# Mutational analysis of a minibinder against an IstB-like ATP-binding protein

A tyrosine on a β-strand, with an arginine two residues before it, marks one edge of a largely hydrophobic site on the target, an IstB-like ATP-binding domain-containing protein from Coriobacteriales. The binder is an 87-residue helical miniprotein. All structures and outcomes described here are model predictions, and none comes from an experiment.

Target sequence: MGRAEVVLLISKTGCGKSFLCQALGNAACSKLIPTRYLRLADVFDRLNRSRAFDAASYYSFIDDLKSVQLLILDDFLTTPIATQNAVDLFEILEGCNEKVATLIASQLEPHEWYLWIEGESMADSILGRVASAARRYDLDGPDMRRYFAKDMPEL

Starting binder sequence: DEEEEFKEEKKEFKKDLKKIAKKYGISPDIVKLFVLLFDILADFFDFESVKKLIKAFIKALEKAAKKGSLDDKSILAQFAFIIKKLQ

The predicted pose of the binder on its target:
Amino acid sequence: MGRAEVVLLISKTGCGKSFLCQALGNAACSKLIPTRYLRLADVFDRLNRSRAFDAASYYSFIDDLKSVQLLILDDFLTTPIATQNAVDLFEILEGCNEKVATLIASQLEPHEWYLWIEGESMADSILGRVASAARRYDLDGPDMRRYFAKDMPEL
Amino acid sequence: DEEEEFKEEKKEFKKDLKKIAKKYGISPDIVKLFVLLFDILADFFDFESVKKLIKAFIKALEKAAKKGSLDDKSILAQFAFIIKKLQ
């Protein structure tokens, strides 16, 4: 994989962000690079269900996330997360450190993520992992939905 | 070195893409999107692979332009097509 271990993509519009995530994932797959795309909320839903089932299921999913070469976490920290899920997130980021190339895509800037992470120490740990290691890109432009939407005669 | 060579290739790409966009009426927003995409691709992939993508993309845009079929929507489709061909 390339020169950066963590890339942060900040975009206030969803369609441009989604296009960039999808284009990167497709390029990785075309080179047969093991890649996983997940929205962060779906990661936590899966972990919560796996934990409720048994510990083996939980750790199996965590190991699966760490086993790829490229991990794409979309919609990163755009909604509140439970304290346990903040711990889960930190463990995933730690496990991927210097092993798994990671794209983190969010509509919110990192300083806004403090609103969604309970515990100042945990929030600092997560942001320290992401912000200190990341190359950051900002997509500043109009809503890209107009370039992807079909013409709608009814509207 | 390889990184410096790629920086020069990226400058040429931006220039070529802006020229195509101006000539065929492609939105500056779309130009920004693709410049950003190739910056991100270069963070994750080797520079030679990204350079090949750039060249293929520009060539595909020039072909579409000759056929009179280049616009904001078709440029997005051209990239998807090229990625599929990398397989």

In the starting complex, binder helix 2 runs between that tyrosine, Y137, and the target helix bearing F19, L20, A23 and L24. Binder helix 4 lies along the same target helix. All mutations are in the binder, and each mutant is compared with its parent, the best design up to that point.

## 1. F45L+F47V+I83L

Following F45L+F47V+I83L, the complex shows impaired predicted binding. Binder F45, in the loop after helix 2, spreads across target L24, A27, A28, K31 and I33, whereas leucine reaches only K31. Binder S49 also loses its hydrogen bond to that lysine. In helix 4, L83 keeps target A27 but loses N26, and position 47 has no persistent contact in either form. The loss of the broad aromatic ring at 45 is the likeliest cause, although it is not tested alone.

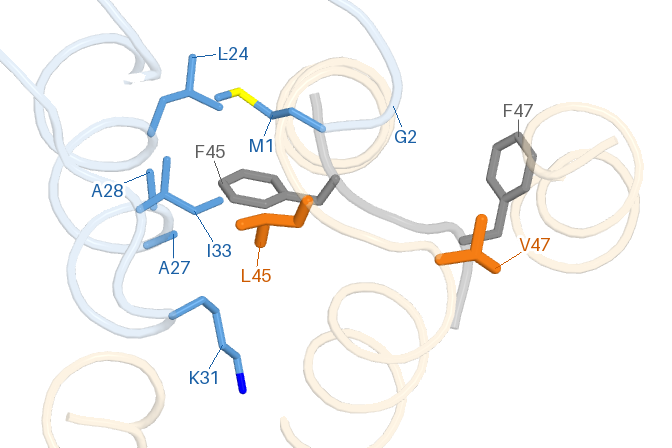
F45L and F47V near target L24, A27, A28, K31 and I33, with old side chains in gray, new ones in orange and target residues in blue. The close-ups each come from a single predicted structure, whose polar contacts are dashed; the text goes by what most predictions agree on, which may be fewer bonds.

## 2. D29F+L53I

Computationally, the binder carrying D29F+L53I binds comparably to the parent. At the start of helix 2, binder D29 lies against target P142 and Y147, while phenylalanine meets C15, L139 and M144 instead. Position 53, in helix 3, stays off the target. Trading one set of contacts for another may explain the lack of net gain, and the parent is kept.

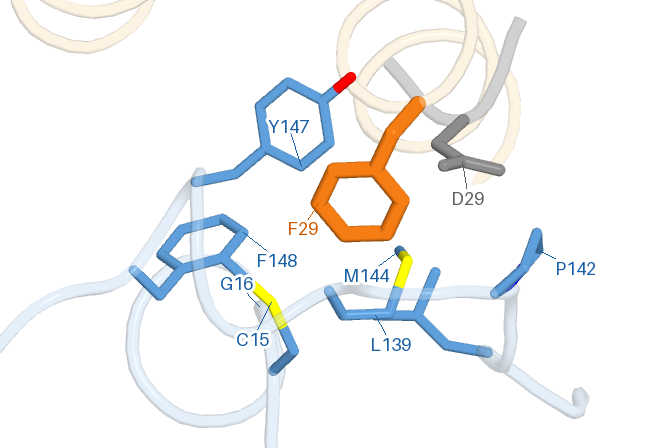
D29F beside target C15, L139, P142, M144 and Y147.

## 3. L41M+D46E

In simulations of the complex, the L41M+D46E variant binds about as favorably as the parent. Methionine preserves the hydrophobic contact between binder position 41 and target L24. The loop residue D46 forms a salt bridge with target K31, which the longer glutamate gives up, only grazing target M1. That salt bridge therefore appears dispensable. Neither mutation is retained.

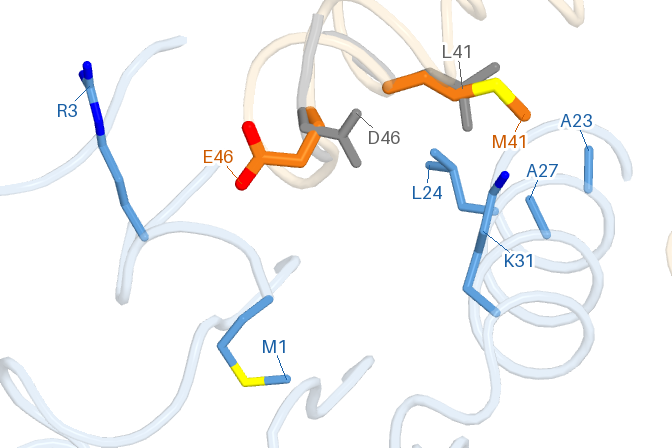
L41M and D46E near target M1, L24, A27 and K31.

## 4. L33F+F44S

Following L33F+F44S, predicted binding is severely impaired, and the binder cannot be placed reliably. In the parent, L33 nestles among target G16, F19, L20, L139 and M144. At the other end of helix 2, F44 fills a pocket formed by target V7, L24, L70 and A101 to L103. Serine would leave this pocket largely empty, and phenylalanine may crowd the site at 33. Either could account for the result.

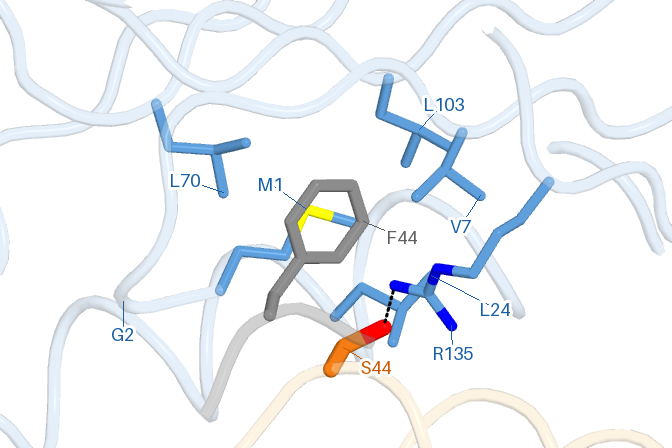
F44S near target V7, L24, L70 and L103.

## 5. L37F+D43N+F44L

The binder carrying L37F+D43N+F44L is computed to bind less well than the parent. Binder F37 keeps target L20 and A23 and adds L24. N43 hydrogen bonds to target R135, Y137 and the backbone of R3, but lacks the aspartate's salt bridge to R135. L44 retains only target L70 from the phenylalanine's pocket. The added polar contacts may not make up for an underfilled hydrophobic cavity.

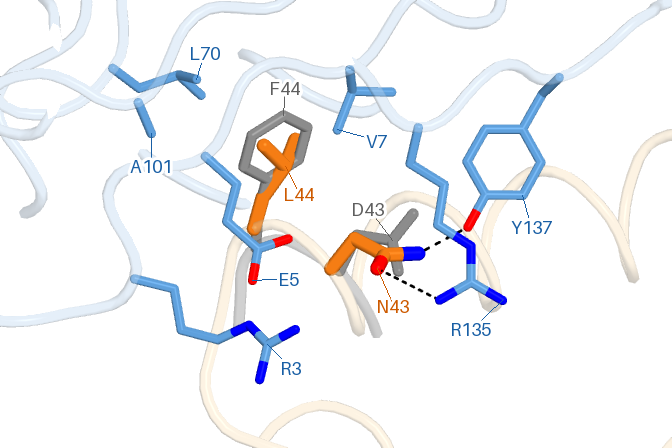
F44L and D43N near target R3, V7, L70, R135 and Y137.

## 6. I40F+D72G

In simulations, the I40F+D72G variant binds far less favorably than the parent and has no well-defined position on the target. Binder I40 sits between target L24 and Y137, where a rigid ring may not fit. Glycine at 72 removes the side chain that meets target Y147 and could also destabilize helix 4. The two effects cannot be separated.

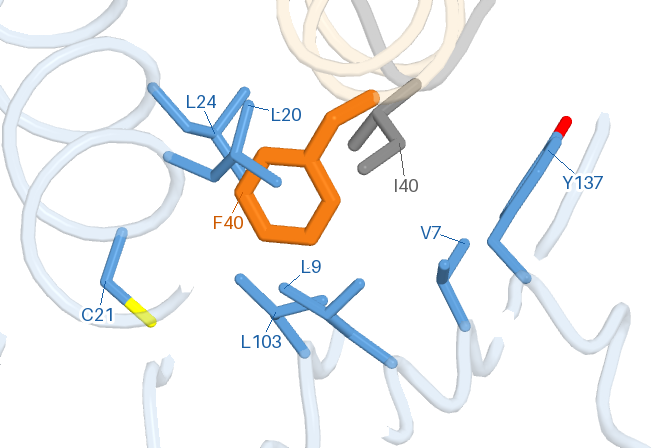
I40F laid onto the parent's pose, near target L20, L24, L103 and Y137.

## 7. L33N+F44Y

Following L33N+F44Y, the complex shows a large loss of predicted binding, with no dependable binding mode. Both mutations bring polar groups into hydrophobic surroundings: an amide near target F19, L20 and L139, and a hydroxyl near V7, L70 and L103. Burying such groups without hydrogen-bond partners is costly, which is a plausible explanation here.

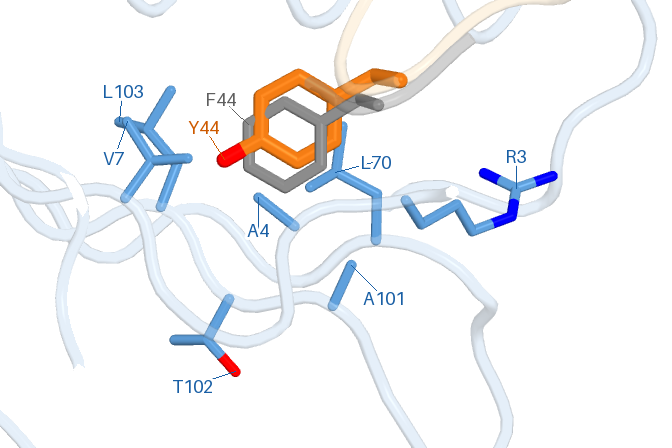
F44Y near target V7, L70, A101 and L103.

## 8. L36G+D43E+L76V

Computationally, the binder carrying L36G+D43E+L76V binds much more poorly than the parent, and its placement is uncertain. Glycine removes the leucine that covers target L20, Y137 and L139, and may loosen helix 2. Valine shortens the helix 4 side chain facing target F19, Y147 and F148. Glutamate keeps the charge at 43 but changes its reach toward target R135. Lost hydrophobic bulk probably contributes.

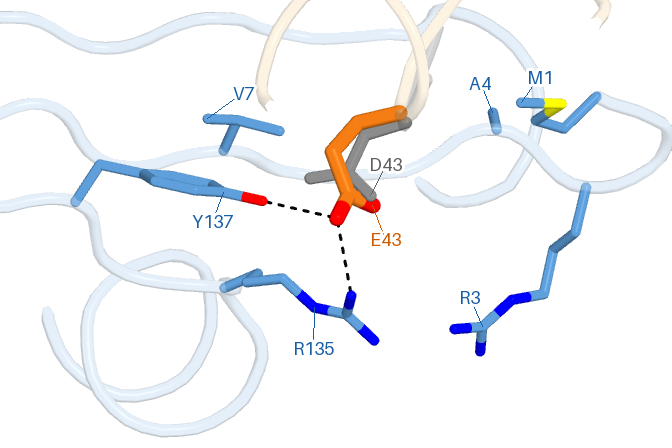
D43E near target V7, R135 and Y137.

## 9. D43V+L53I+D72Y

In simulations, the D43V+L53I+D72Y variant binds far more favorably than the parent. Binder V43 forgoes the salt bridge to target R135 and the hydrogen bond to Y137, but still rests against both residues and V7, and adds E5. Y72 meets target F19 and F148, where the aspartate met Y147. The binder settles somewhat differently, with I53 reaching target A27 and binder E2 forming a salt bridge to target R3.

Replacing two carboxylates with less polar side chains plausibly lowers the cost of burying this surface. L53I brings no evident gain in mutant 2, which points toward positions 43 and 72 without distinguishing them. This mutant becomes the parent, with all three mutations.

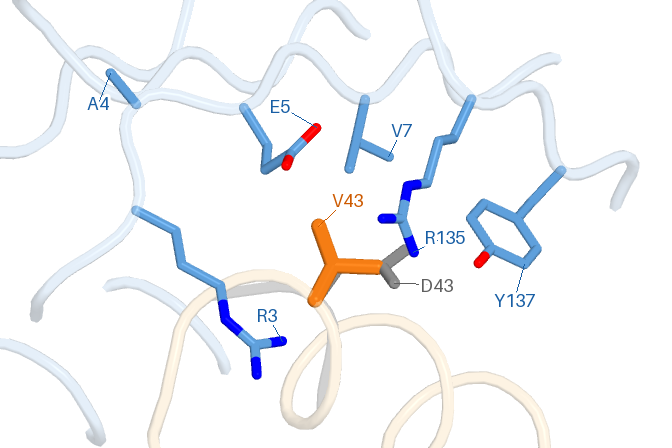
D43V near target E5, V7, R135 and Y137.

## 10. D29F+F34L

Following D29F+F34L, predicted binding is strongly impaired. Binder F29 again meets target C15, L139 and M144, and L34 still touches F19. However, the binder moves, losing the contacts of its S27 with target Y147 and the salt bridge to target R3. Since D29F is tolerated in mutant 2, the loss of the ring at 34 may be responsible, though the parent has also changed. The parent is kept.

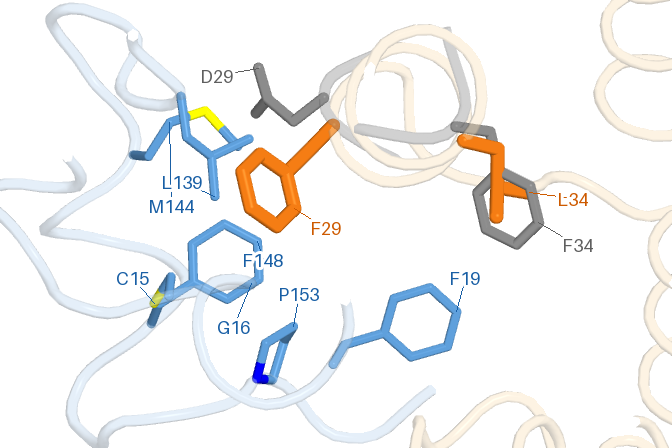
D29F and F34L near target C15, F19, L139 and M144.

## 11. D29E+F34H+F45K

The binder carrying D29E+F34H+F45K is computed to bind far less well than the parent, and no reliable complex emerges. Lysine replaces the ring covering target A27, A28 and I33 and brings a positive charge close to target K31. Histidine offers target F19 a more polar partner at 34. These changes seem more disruptive than lengthening the acid at 29, near target P142 and M144.

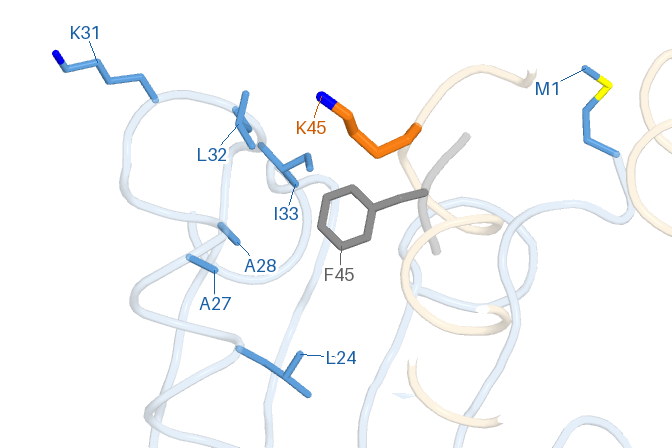
F45K near target A27, A28, K31 and I33.

## 12. F44I+F57Y

In simulations, the F44I+F57Y variant binds much less favorably than the parent, leaving its orientation unresolved. The shorter, β-branched isoleucine probably cannot fill the pocket around target V7, L70 and L103. In binder helix 3, F57 touches target A23, and an added hydroxyl may be unwelcome there. Serine, leucine, tyrosine and isoleucine at 44 each accompany a predicted loss, although always with other mutations.

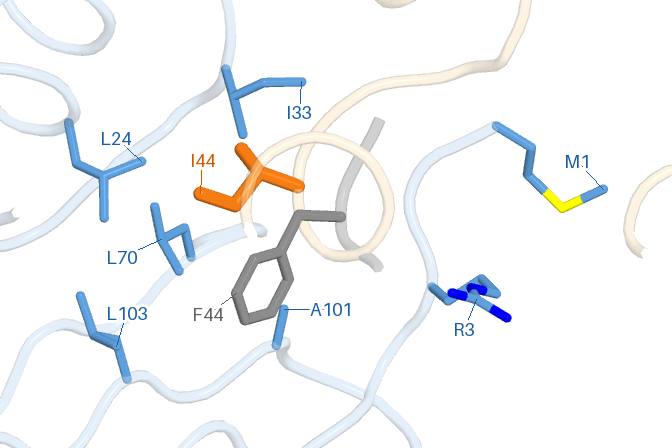
F44I near target L24, L70, A101 and L103.

## 13. V43M+F45D+Q87T

Following V43M+F45D+Q87T, the complex shows greatly impaired predicted binding and no trustworthy arrangement. Aspartate at 45 could in principle pair with target K31, but it cannot cover the neighboring alanines and I33 as phenylalanine does. Methionine needs more room than valine beside target V7 and Y137. Threonine may be too short to keep the hydrogen bond from the binder's terminal Q87 to the target S30 backbone.

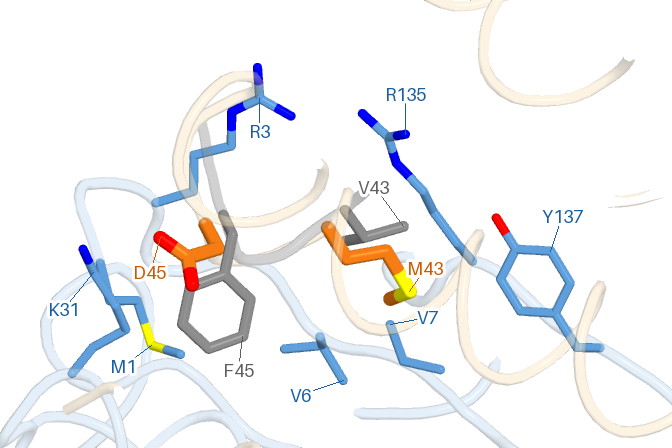
V43M and F45D laid onto the parent's pose, near target V7, K31, R135 and Y137.

## 14. F57L+I83L

Computationally, the binder carrying F57L+I83L binds favorably compared with the parent. Binder L57 withdraws from target A23, which binder F79 now contacts. L83 touches target N26 as well as S30, and binder Q87 also rests against S30, although binder S27 loses its hydrogen bond to target Y147. A smaller residue at 57 may let helix 4 sit closer to the target helix. I83L also occurs in mutant 1, so any benefit from it probably depends on context or is masked there. Both mutations pass into the new parent.

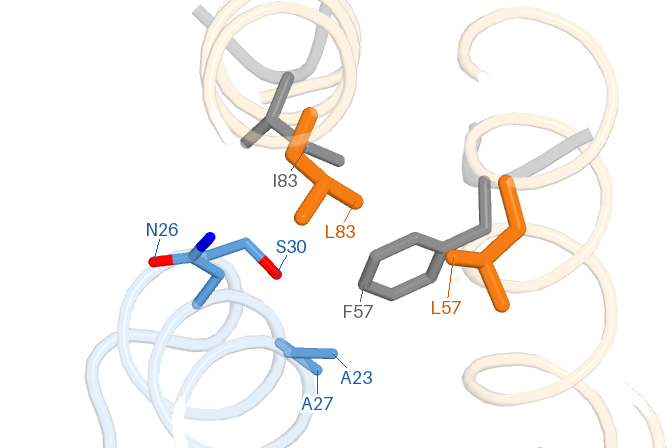
I83L and F57L near target A23, N26, A27 and S30.

## 15. L36M+L41R+L76E

In simulations, the L36M+L41R+L76E variant binds far less favorably than the parent and lacks a credible docking position. Glutamate at 76 places a charge against target F19, Q22 and A23. Arginine at 41 adds another near target L24 and A27, which the leucine only brushes. Partial burial of these charges seems a likelier cause than the conservative change at 36, over target L20, Y137 and L139.

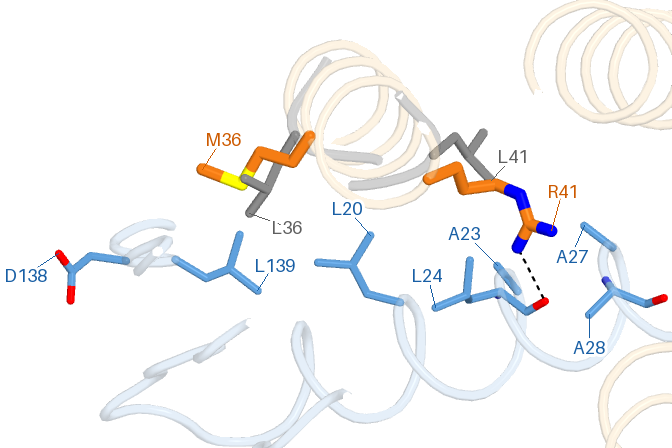
L36M and L41R near target L20, L24, A27 and L139.

## 16. L37A+I75V+Q87A

Following L37A+I75V+Q87A, predicted binding falls sharply and the binder's location becomes uncertain. Each mutation shortens a contacting side chain: binder L37 against target L20 and A23, I75 against F19, and Q87 against S30. A cavity at the central position 37 may matter most, but the losses could be cumulative.

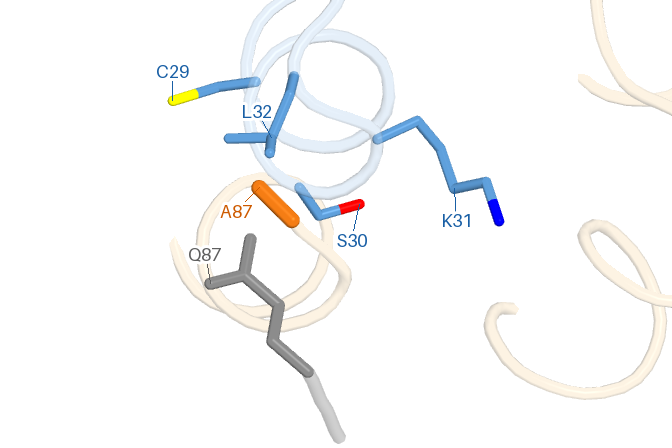
Q87A laid onto the parent's pose, near target C29, S30 and K31.

## 17. E2D+I30T

The binder carrying E2D+I30T is computed to bind about as well as the parent. Binder E2, in helix 1, is by now only marginally in contact with target R3, and aspartate makes no lasting contact. T30 gives up the isoleucine's contact with target Y147, as does binder S27. These peripheral contacts appear to contribute little, and the parent is kept.

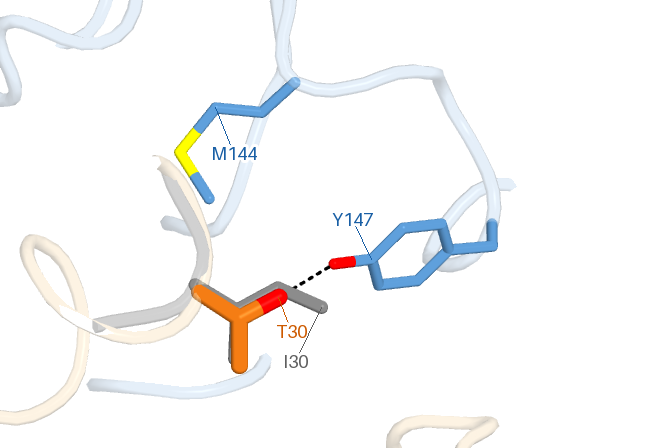
I30T near target M144 and Y147.

## Final design and preferences of the site

The best design overall is mutant 14, which carries D43V+L53I+F57L+D72Y+I83L relative to the start. It has a confidently modelled interface and is predicted to bind far better than the starting binder.

Final binder sequence: DEEEEFKEEKKEFKKDLKKIAKKYGISPDIVKLFVLLFDILAVFFDFESVKKIIKALIKALEKAAKKGSLDYKSILAQFAFILKKLQ

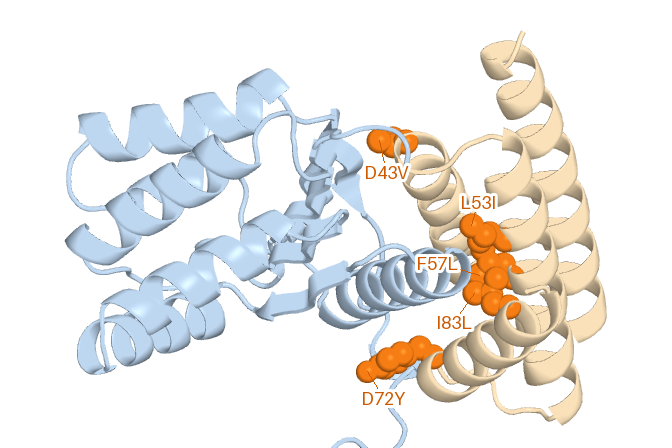
The whole final complex, with the target in pale blue, the binder in pale orange and the side chains that differ from the start as orange spheres.

Because the mutations come in groups, preferences at individual positions are inferences. The predictions favor a continuous hydrophobic face on binder helix 2, with aliphatic L33, L36, L37 and I40 against target F19, L20, A23, L24 and Y137. They favor phenylalanine at 44 for the pocket by target V7 and L70, at 45 over target A27, A28 and I33, and probably at 34 against target F19.

The best predicted combination also has a compact valine at 43, beside target R135 and Y137, and an aromatic residue at 72, against target F19 and F148. Binder I75, L76, F79 and L83 follow the target helix, with leucine at 57 standing clear of it.

The salt bridges to target K31 and R135 appear unnecessary, and binder positions 2, 30 and 46 tolerate the changes tried. The predictions argue against introducing charged or polar groups into the hydrophobic face, truncating its leucines, enlarging positions 33 and 40, or replacing the phenylalanines at 44 and 45.